The surface this antibody covers on a DUF1488 domain-containing protein from Burkholderiales is made mostly of strands and loops, with exposed hydrophobic side chains lying among charged ones. Nobody has measured binding here: every structure and effect described comes from a model's predictions.

Target: MEISFPNLVMPKVTAMGTISFQTLVDGEYIWCEISCEALRDHFGAHSMDGNDLLYSFHMSKEEILQTARNYLELNGGRPVLLMAVNFK

Starting antibody: VH: QVQLKESGPGLVAPSQSLSITCTVSGFSLRDYTVHWVRQPPGKGLEWLGVIDLFGRTEYNSALMSRLSINRDNSKSQVFLKLNSLQTDDTAIYYCAREDHAIPFYLSYWGQGTLVTVSA VL: DIQMTQSPASLSASVGETVTITCRASENINIWLAWYQHKQGKSPQLLVYNADNLAEGVPSRFSGSGSGTQFSLKINSLQPEDFGSYYCQHVWSSPYTFGGGTKLEIK

This is the structural model for those sequences.
Amino acid sequence: MEISFPNLVMPKVTAMGTISFQTLVDGEYIWCEISCEALRDHFGAHSMDGNDLLYSFHMSKEEILQTARNYLELNGGRPVLLMAVNFK
Amino acid sequence: QVQLKESGPGLVAPSQSLSITCTVSGFSLRDYTVHWVRQPPGKGLEWLGVIDLFGRTEYNSALMSRLSINRDNSKSQVFLKLNSLQTDDTAIYYCAREDHAIPFYLSYWGQGTLVTVSA
Amino acid sequence: DIQMTQSPASLSASVGETVTITCRASENINIWLAWYQHKQGKSPQLLVYNADNLAEGVPSRFSGSGSGTQFSLKINSLQPEDFGSYYCQHVWSSPYTFGGGTKLEIK
């Protein structure tokens, strides 16, 4: 399974208060998400404000994307919602 | 081939509840986010709500007290329920699916079903 | 809620003309704006996503532009099949509201 995270489309705050980010799995585009709780609990977000969430995502992108990669490999390449419990 | 088809009651009395079923084919519903949109006669499009592939929902704030959206992935169906109907709930109701490459946007639409709320 | 003000509400034009439809958001929505075409008796069809990207199969005579609060849909060299209604929609935050629509009629 080949997984990458293109920078062609910016991450987006969703209607559900998560950050959605573009993912490429075996040549197919999908989008994965990280919860606001995970960003606040583990990555320094201070509020539910979309700009604060996006900033926190950007500052910790490497760890978030590596965690997404791990769960994508476990679930067979289906979209992943990263929750606070998915981080140590 | 991606298809969505709405099925509703046609005519419903005020104060009753509306139930519409969106039946999908050509894709596995469990992997997709579905929205509901309506268009009252002579008016524009109105976004009603969304149910994502994780089962989470968001609703139009104007309707959220009366509206619920559910899904049954094993039946390839998404359900809209609107309670306490009024005549201004008369509209064509659509379900629409996102595309994985361009999420959030309504890439595939059903044909729509007309629901008339009249005494 | 974010309000989408679309103008004009209706527009008459001849085949071959170029028209521009505008959409204004009450708050900054960055690029998270779509345009849809809706012809009488048919389902809406996505034309533009992310403000300026054409959806698959959409003719190049359509173009979207804008960011922040001001957006436009431009249709160059109108064809007979382009007459109908057009709607913008933001997808920045819930609710994902539509503009009021623009009805494009043949002159």
């Amino acid at each position: 399974m080949e997984i990458s995270f293109p920078n062609l489309v910016m991450p987006k705050v969703t209607a559900m208060g998560t950050i959605s980010f573009q993912t490429l799995v075996d040549g197919e585009y999908i989008w994965c998400e990280i919860s606001c709780e995970a960003l606040r609990d583990h990555f320094g977000a201070h509020s539910m404000d979309g700009n604060d969430l996006l900033y926190s995502f950007h500052m910790s992108k490497e760890e978030i994307l590596q965690t997404a990669r791990n769960y994508l490999e476990l679930n067979g390449g289906r979209p992943v919602l990263l929750m606070a419990v998915n981080f140590k | 081939q991606v298809q969505l088809k709405e099925s509703g009651p046609g005519l419903v009395a005020p104060s009753q509840s509306l139930s519409i079923t969106c039946t999908v084919s050509g894709f596995s519903l469990r992997d997709y986010t579905v929205h509901w949109v309506r268009q009252p006669p002579g008016k524009g499009l109105e976004w009603l709500g969304v149910i994502d592939l994780f089962g989470r929902t968001e609703y139009n704030s104007a309707l959220m007290s009366r509206l619920s959206i559910n899904r049954d992935n094993s039946k390839s169906q998404v359900f809209l329920k609107l309670n306490s109907l009024q005549t201004d709930d008369t509209a064509i109701y659509y379900c629409a699916r996102e595309d994985h490459a361009i999420p959030f946007y309504l890439s595939y639409w059903g044909q729509g079903t007309l629901v008339t709320v009249s005494a | 809620d974010i309000q989408m003000t679309q103008s004009p509400a209706s527009l008459s034009a001849s085949v071959g003309e170029t028209v521009t439809i505008t959409c204004r958001a009450s708050e900054n929505i960055n690029i998270w704006l779509a345009w849809y075409q809706h012809k009488q008796g048919k389902s809406p069809q996505l034309l533009v996503y992310n403000a300026d990207n054409l959806a698959e199969g959409v003719p190049s005579r359509f173009s979207g532009s804008g960011s922040g609060t001001q957006f436009s849909l431009k249709i160059n060299s109108l064809q007979p099949e382009d007459f109908g209604s057009y709607y913008c929609q933001h997808v920045w935050s819930s609710p994902y509201t539509f503009g009021g629509g623009t009805k494009l009629e043949i002159k």

Numbering runs sequentially along each chain. Antibody residues are marked VH or VL, and unmarked residues belong to the target. Each step is compared with the baseline, the best design so far.

What does VH Pro103Tyr/VL Ser94Asn do, given that the CDR-H3 proline rests on Trp31 and the CDR-L3 serine on Ala15? The pair is predicted to bind far worse. No reliable pose emerges. Both substitutions add bulk and may crowd the interface, but neither can be blamed alone.

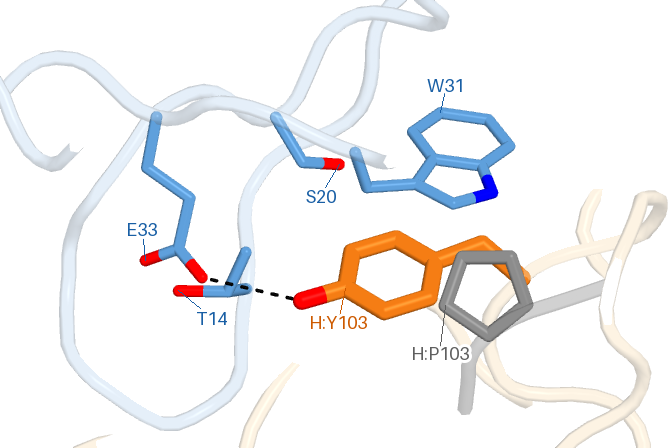
VH Pro103Tyr near Trp31 and Glu33, with the old side chain gray, the new one orange and target residues blue. The close-ups each come from a single predicted structure, whose polar contacts are dashed; the description keeps to bonds found in a majority of the models.

VH Asp52 lies against Met16, near the like charge of Glu33, while VH Phe104 touches Lys12 and Thr14. How does VH Asp52Asn/Phe104Tyr fare? It is expected to reduce affinity sharply, and the model cannot place it with confidence. Any relief from removing the charge may be outweighed by a poorly accommodated tyrosine hydroxyl.

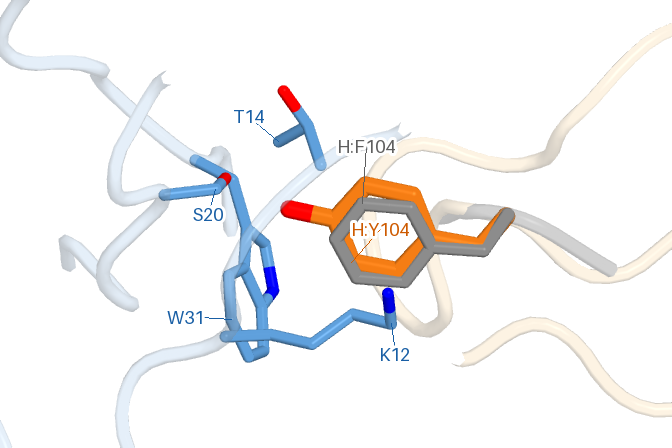
VH Phe104Tyr, laid onto the earlier design's pose, with Lys12, Thr14, Ser20 and Trp31.

What about VH Glu58Ala, where a CDR-H2 glutamate leans on Ala15 and Met16? This comes out ahead in the prediction and becomes the baseline. Alanine keeps both contacts, although VH His100 slips off Ile30. A methyl group probably suits these nonpolar neighbours better than a carboxylate, which is costly to shield from water.

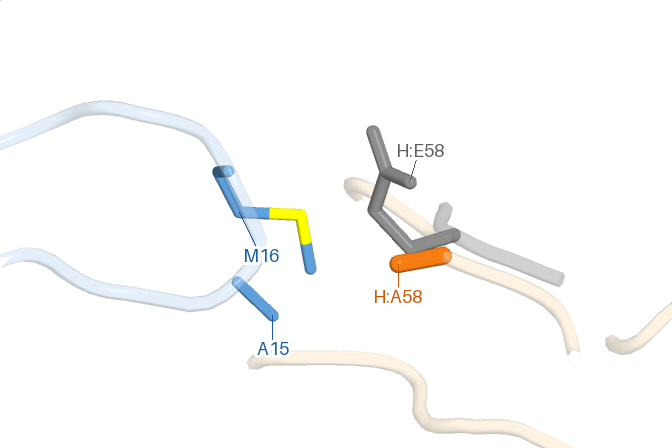
VH Glu58Ala beside Ala15 and Met16.

VL Val91 hydrogen-bonds to Lys12 through its backbone. What follows from VL Val91Pro? The substitution is predicted to weaken binding. That bond survives, but VL Tyr96 loses its hydrogen bond to the Ala15 backbone and VH Arg56 leaves Leu81. Proline's constrained ring may reshape CDR-L3 enough to shift the fit.

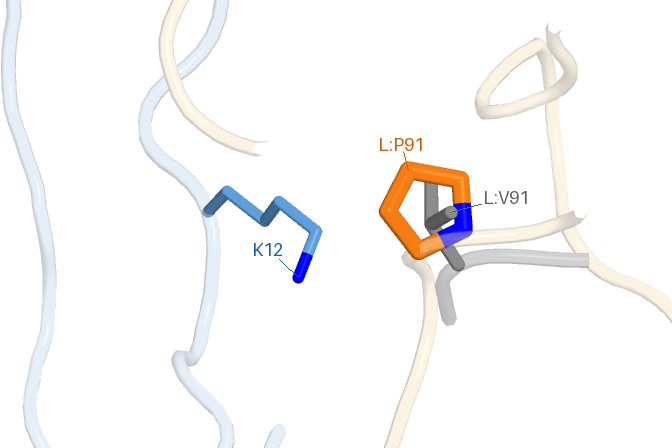
VL Val91Pro beside Lys12.

In CDR-L1, VL Trp32 covers Met10 and Lys12. Where does VL Trp32Val lead? It is expected to be a much weaker binder, with no dependable pose. Valine is hydrophobic too, but probably too small to span these long side chains as the indole ring does.

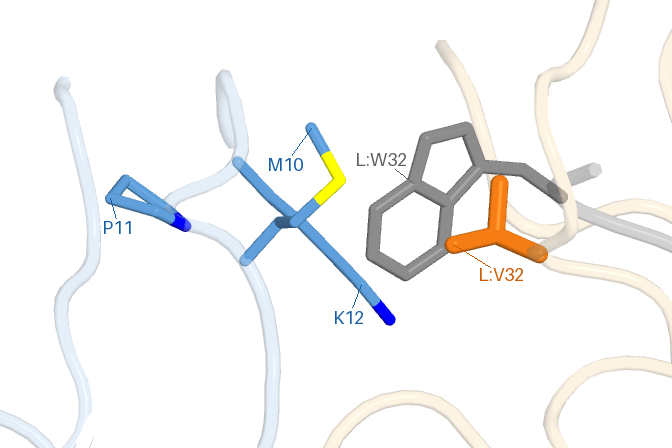
VL Trp32Val with Met10, Pro11 and Lys12.

And VH Phe54Ile, at the CDR-H2 residue that sits on Pro79, Val80 and Leu81? The variant falls far behind in the prediction. The model finds no convincing arrangement for it, so we can only infer that a flat ring fits this hydrophobic patch better than a branched chain.

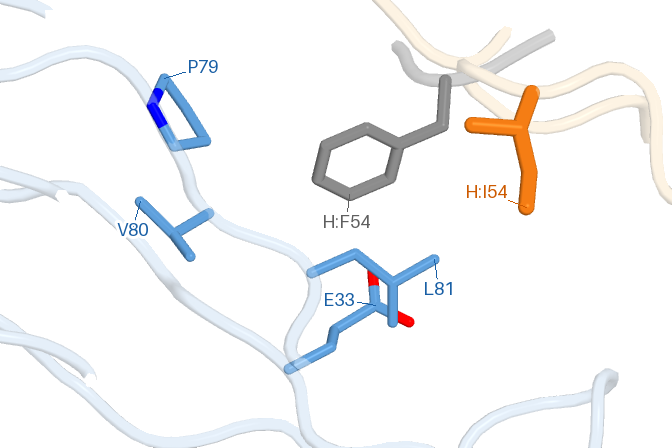
VH Phe54Ile with Pro79, Val80 and Leu81.

VH Phe104 lies on Lys12 and Thr14, and VL Tyr96 touches Ala15 and hydrogen-bonds to its backbone. What happens when one ring gains a hydroxyl and the other loses one, in VH Phe104Tyr/VL Tyr96Phe? Binding is predicted to weaken greatly, and the pose is uncertain. Phenylalanine cannot make the bond to Ala15. Tyrosine at VH 104 is also suspect, having appeared in two unfavorable pairs, though never alone.

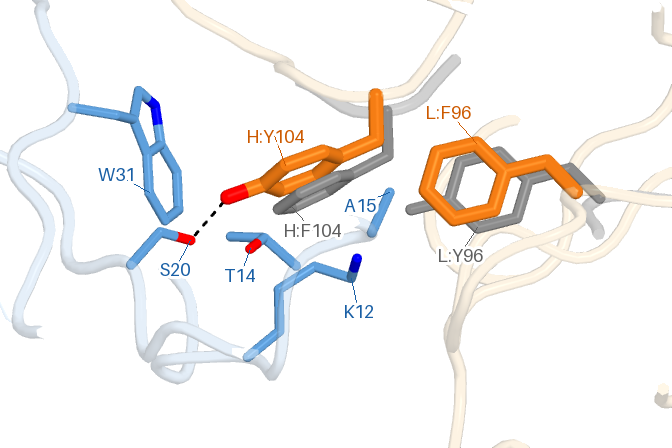
VH Phe104Tyr/VL Tyr96Phe with Lys12, Thr14, Ala15 and Trp31.

How does VH Pro103Gly/VL Ser93Gly compare, when the proline contacts Trp31 and the serine has no lasting hold on the target? It is expected to enhance affinity, and both glycines join the baseline. VL Gly93 forms a backbone-to-backbone hydrogen bond with Val13, and VL Trp92 settles against that residue. VH Gly103 only grazes Trp31, which VH Phe104 now reaches. In exchange, VH Phe104 leaves Thr14, VH Arg30 leaves Arg78, and VL Trp92 loses its backbone bond to Lys12. Glycine's freedom may let the loops fit the strands more closely, though we cannot divide the credit.

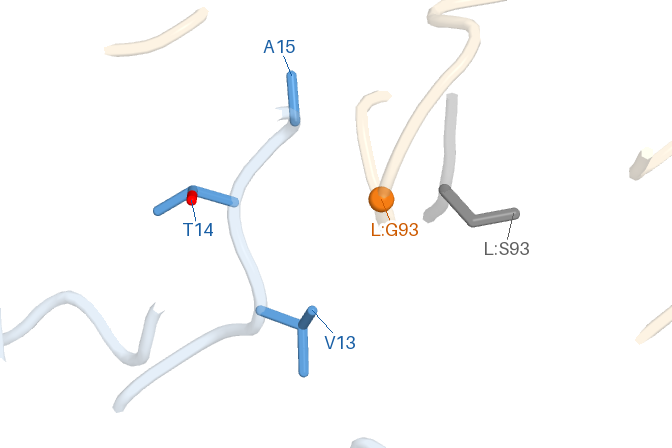
VL Ser93Gly with Val13, Thr14 and Ala15.

What does VL Ser94Tyr make of the serine's place against Ala15? It is predicted to bind much worse. Tyrosine reaches both Ala15 and Met16, but VH Ala58 loses both and VH Asp52 loses Met16. Despite new VH contacts with Arg78, Pro79 and Glu33, the ring seems to displace useful packing.

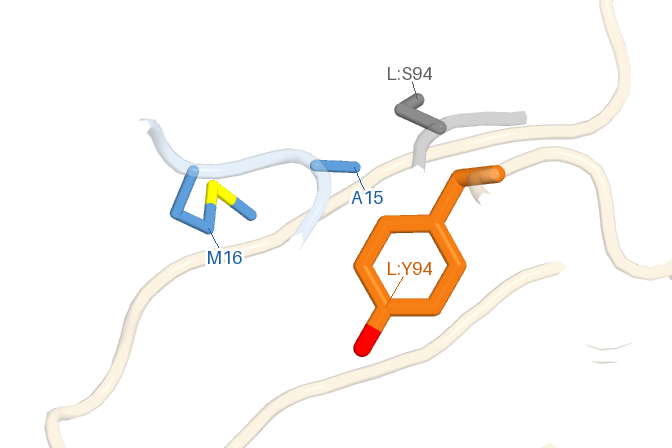
VL Ser94Tyr beside Ala15 and Met16.

VH Asp31 forms a salt bridge with Arg78, while VH His100 only brushes Tyr29, Ile30 and Trp31. What comes of VH Asp31Gly/His100Leu? The pair comes out behind in the prediction. Leucine lies against Tyr29 and Trp31, its backbone bonding to Gln22 and Trp31. However, the salt bridge disappears, as do the backbone bonds from VL Val91 to Lys12 and VL Gly93 to Val13. These losses probably outweigh the new contacts.

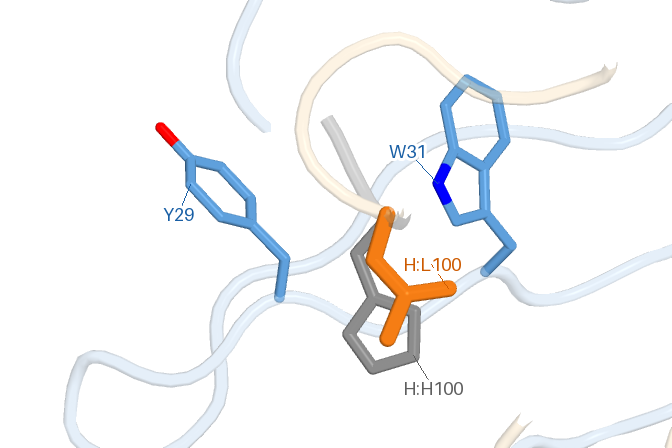
VH His100Leu with Tyr29 and Trp31, the old binder laid onto the new pose.

What is the effect of VH Ile102Pro, where the isoleucine scarcely meets Trp31? Predicted binding is essentially unchanged, so the baseline stays. Proline makes no persistent contact, while VH Ala101 picks up Tyr29 and VL Ile31 picks up Met10. The side chain here apparently contributes little.

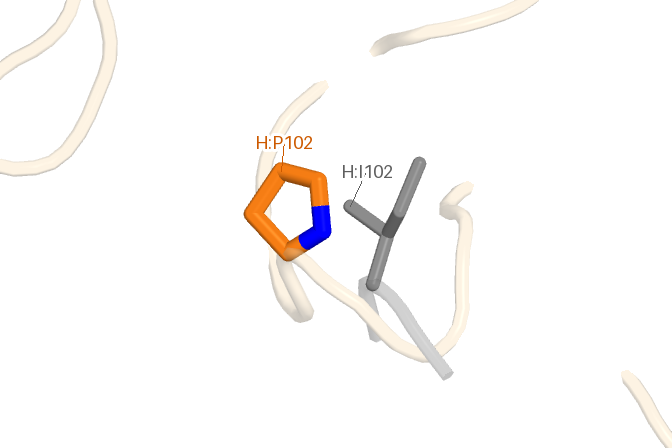
VH Ile102Pro, with no target residue near enough to be drawn.

VL Asn30, in CDR-L1, has no regular partner on the target. What does VL Asn30Tyr bring? It is predicted to strengthen binding and is carried forward. The ring rests on Met10 and the residue hydrogen-bonds to Asn51 in a helix, while VH Ile102 gains a backbone bond to Trp31. Tyrosine's reach and mixed chemistry seem to suit a spot with both nonpolar and polar partners.

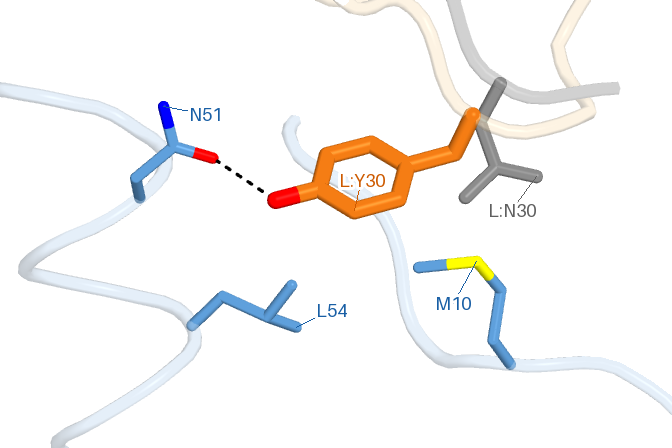
VL Asn30Tyr with Met10, Asn51 and Leu54.

How about VH Val50Phe, at a CDR-H2 valine in only glancing contact with Ala15 and Met16? This is expected to be a far weaker binder. Phenylalanine engages both, but VH Ala58 loses them and VH Asp52 loses Met16, just as with VL Ser94Tyr. Again a ring appears to wedge its neighbours away from this loop.

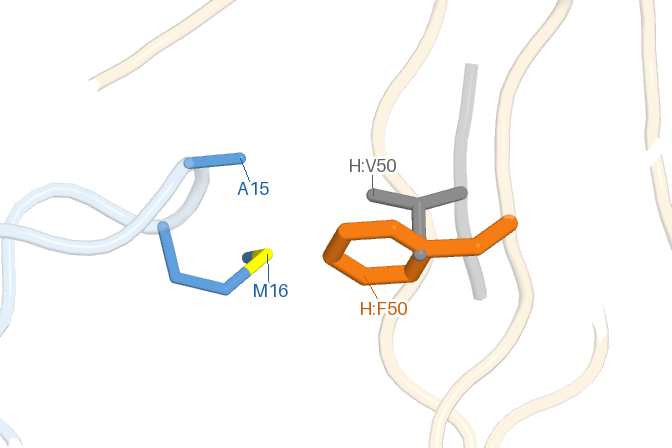
VH Val50Phe beside Ala15 and Met16.

VH Arg56 lies along Met16 and Leu81 and forms a salt bridge with Glu33, and VL Ser94 touches Ala15. Where does VH Arg56Lys/VL Ser94Arg land? It comes out far behind in the prediction. Lysine retains only Leu81, the new arginine still meets Ala15, and VH Ile102 loses its bond to Trp31. Positive charge alone may not replace arginine's reach and broad tip, though crowding at VL 94 could also be responsible.

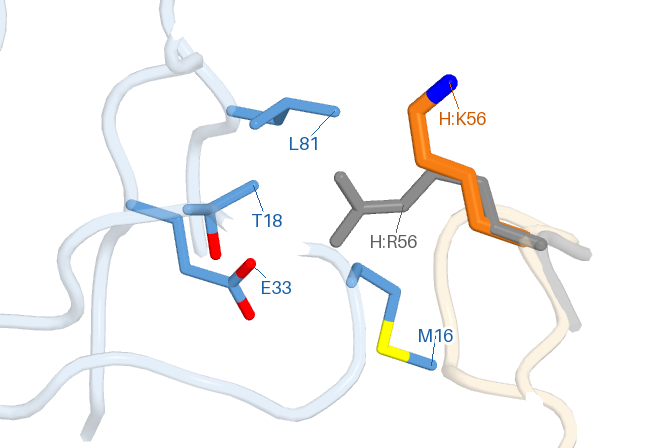
VH Arg56Lys with Met16, Glu33 and Leu81.

VL Trp32 now spans Val9, Met10, Lys12 and the target's Trp31. What does VL Trp32Leu do? It is expected to reduce affinity greatly. Leucine keeps only Met10, and although VH His100 finds Gln22 and Tyr29, VH Ala101 and VH Ile102 lose their backbone bonds to Trp31. Together with the valine result, this suggests the site needs a broad ring.

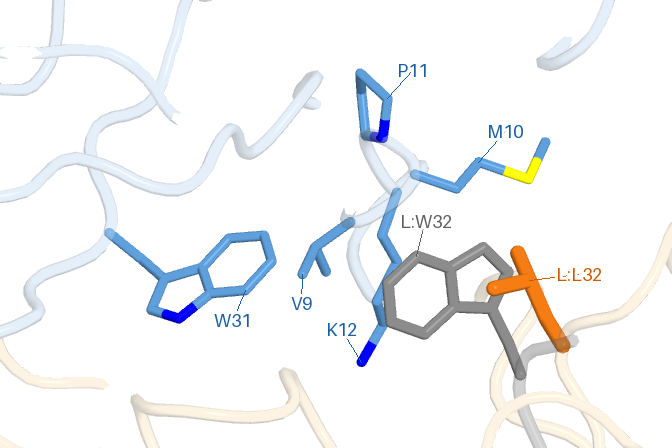
VL Trp32Leu with Val9, Met10, Lys12 and Trp31.

The best design carries VH Glu58Ala/Pro103Gly and VL Asn30Tyr/Ser93Gly. It is predicted to bind far better than the starting antibody, with a confidently modelled interface.

Final design: VH: QVQLKESGPGLVAPSQSLSITCTVSGFSLRDYTVHWVRQPPGKGLEWLGVIDLFGRTAYNSALMSRLSINRDNSKSQVFLKLNSLQTDDTAIYYCAREDHAIGFYLSYWGQGTLVTVSA VL: DIQMTQSPASLSASVGETVTITCRASENIYIWLAWYQHKQGKSPQLLVYNADNLAEGVPSRFSGSGSGTQFSLKINSLQPEDFGSYYCQHVWGSPYTFGGGTKLEIK

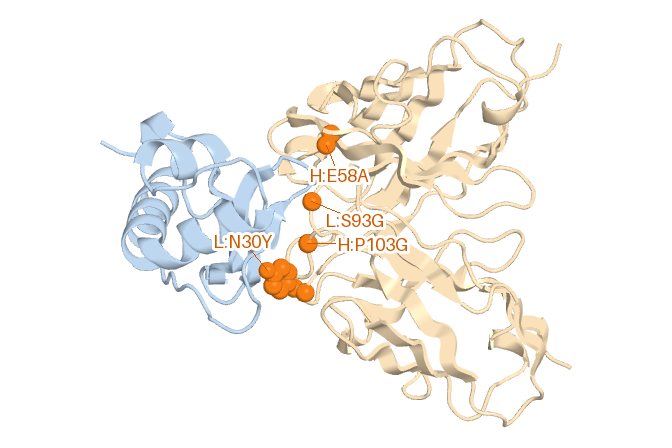
The final complex, with the target pale blue, the binder pale orange and the substituted side chains as orange spheres.

So what does this target want from a binder? The predictions favor aromatic rings on its hydrophobic surfaces: VL Trp32 across Met10 and Lys12, VL Tyr30 between Met10 and Asn51, and VH Phe54 on Pro79 and Leu81. They also favor backbone hydrogen bonds from CDR-L3 to Lys12 and Val13 and from CDR-H3 to Trp31, with glycines at VL 93 and VH 103 helping as a pair.

On evidence from paired substitutions only, they support keeping VH Phe104 on Lys12 and Trp31, the VL Tyr96 hydroxyl at Ala15, and the salt bridges from VH Asp31 to Arg78 and VH Arg56 to Glu33.

Around Ala15 and Met16, the predictions prefer small, uncharged side chains, as in VH Val50, VH Ala58 and VL Ser94. They argue against adding bulk there, putting proline at VL 91, or trading the rings at VL 32 and VH 54 for aliphatic side chains.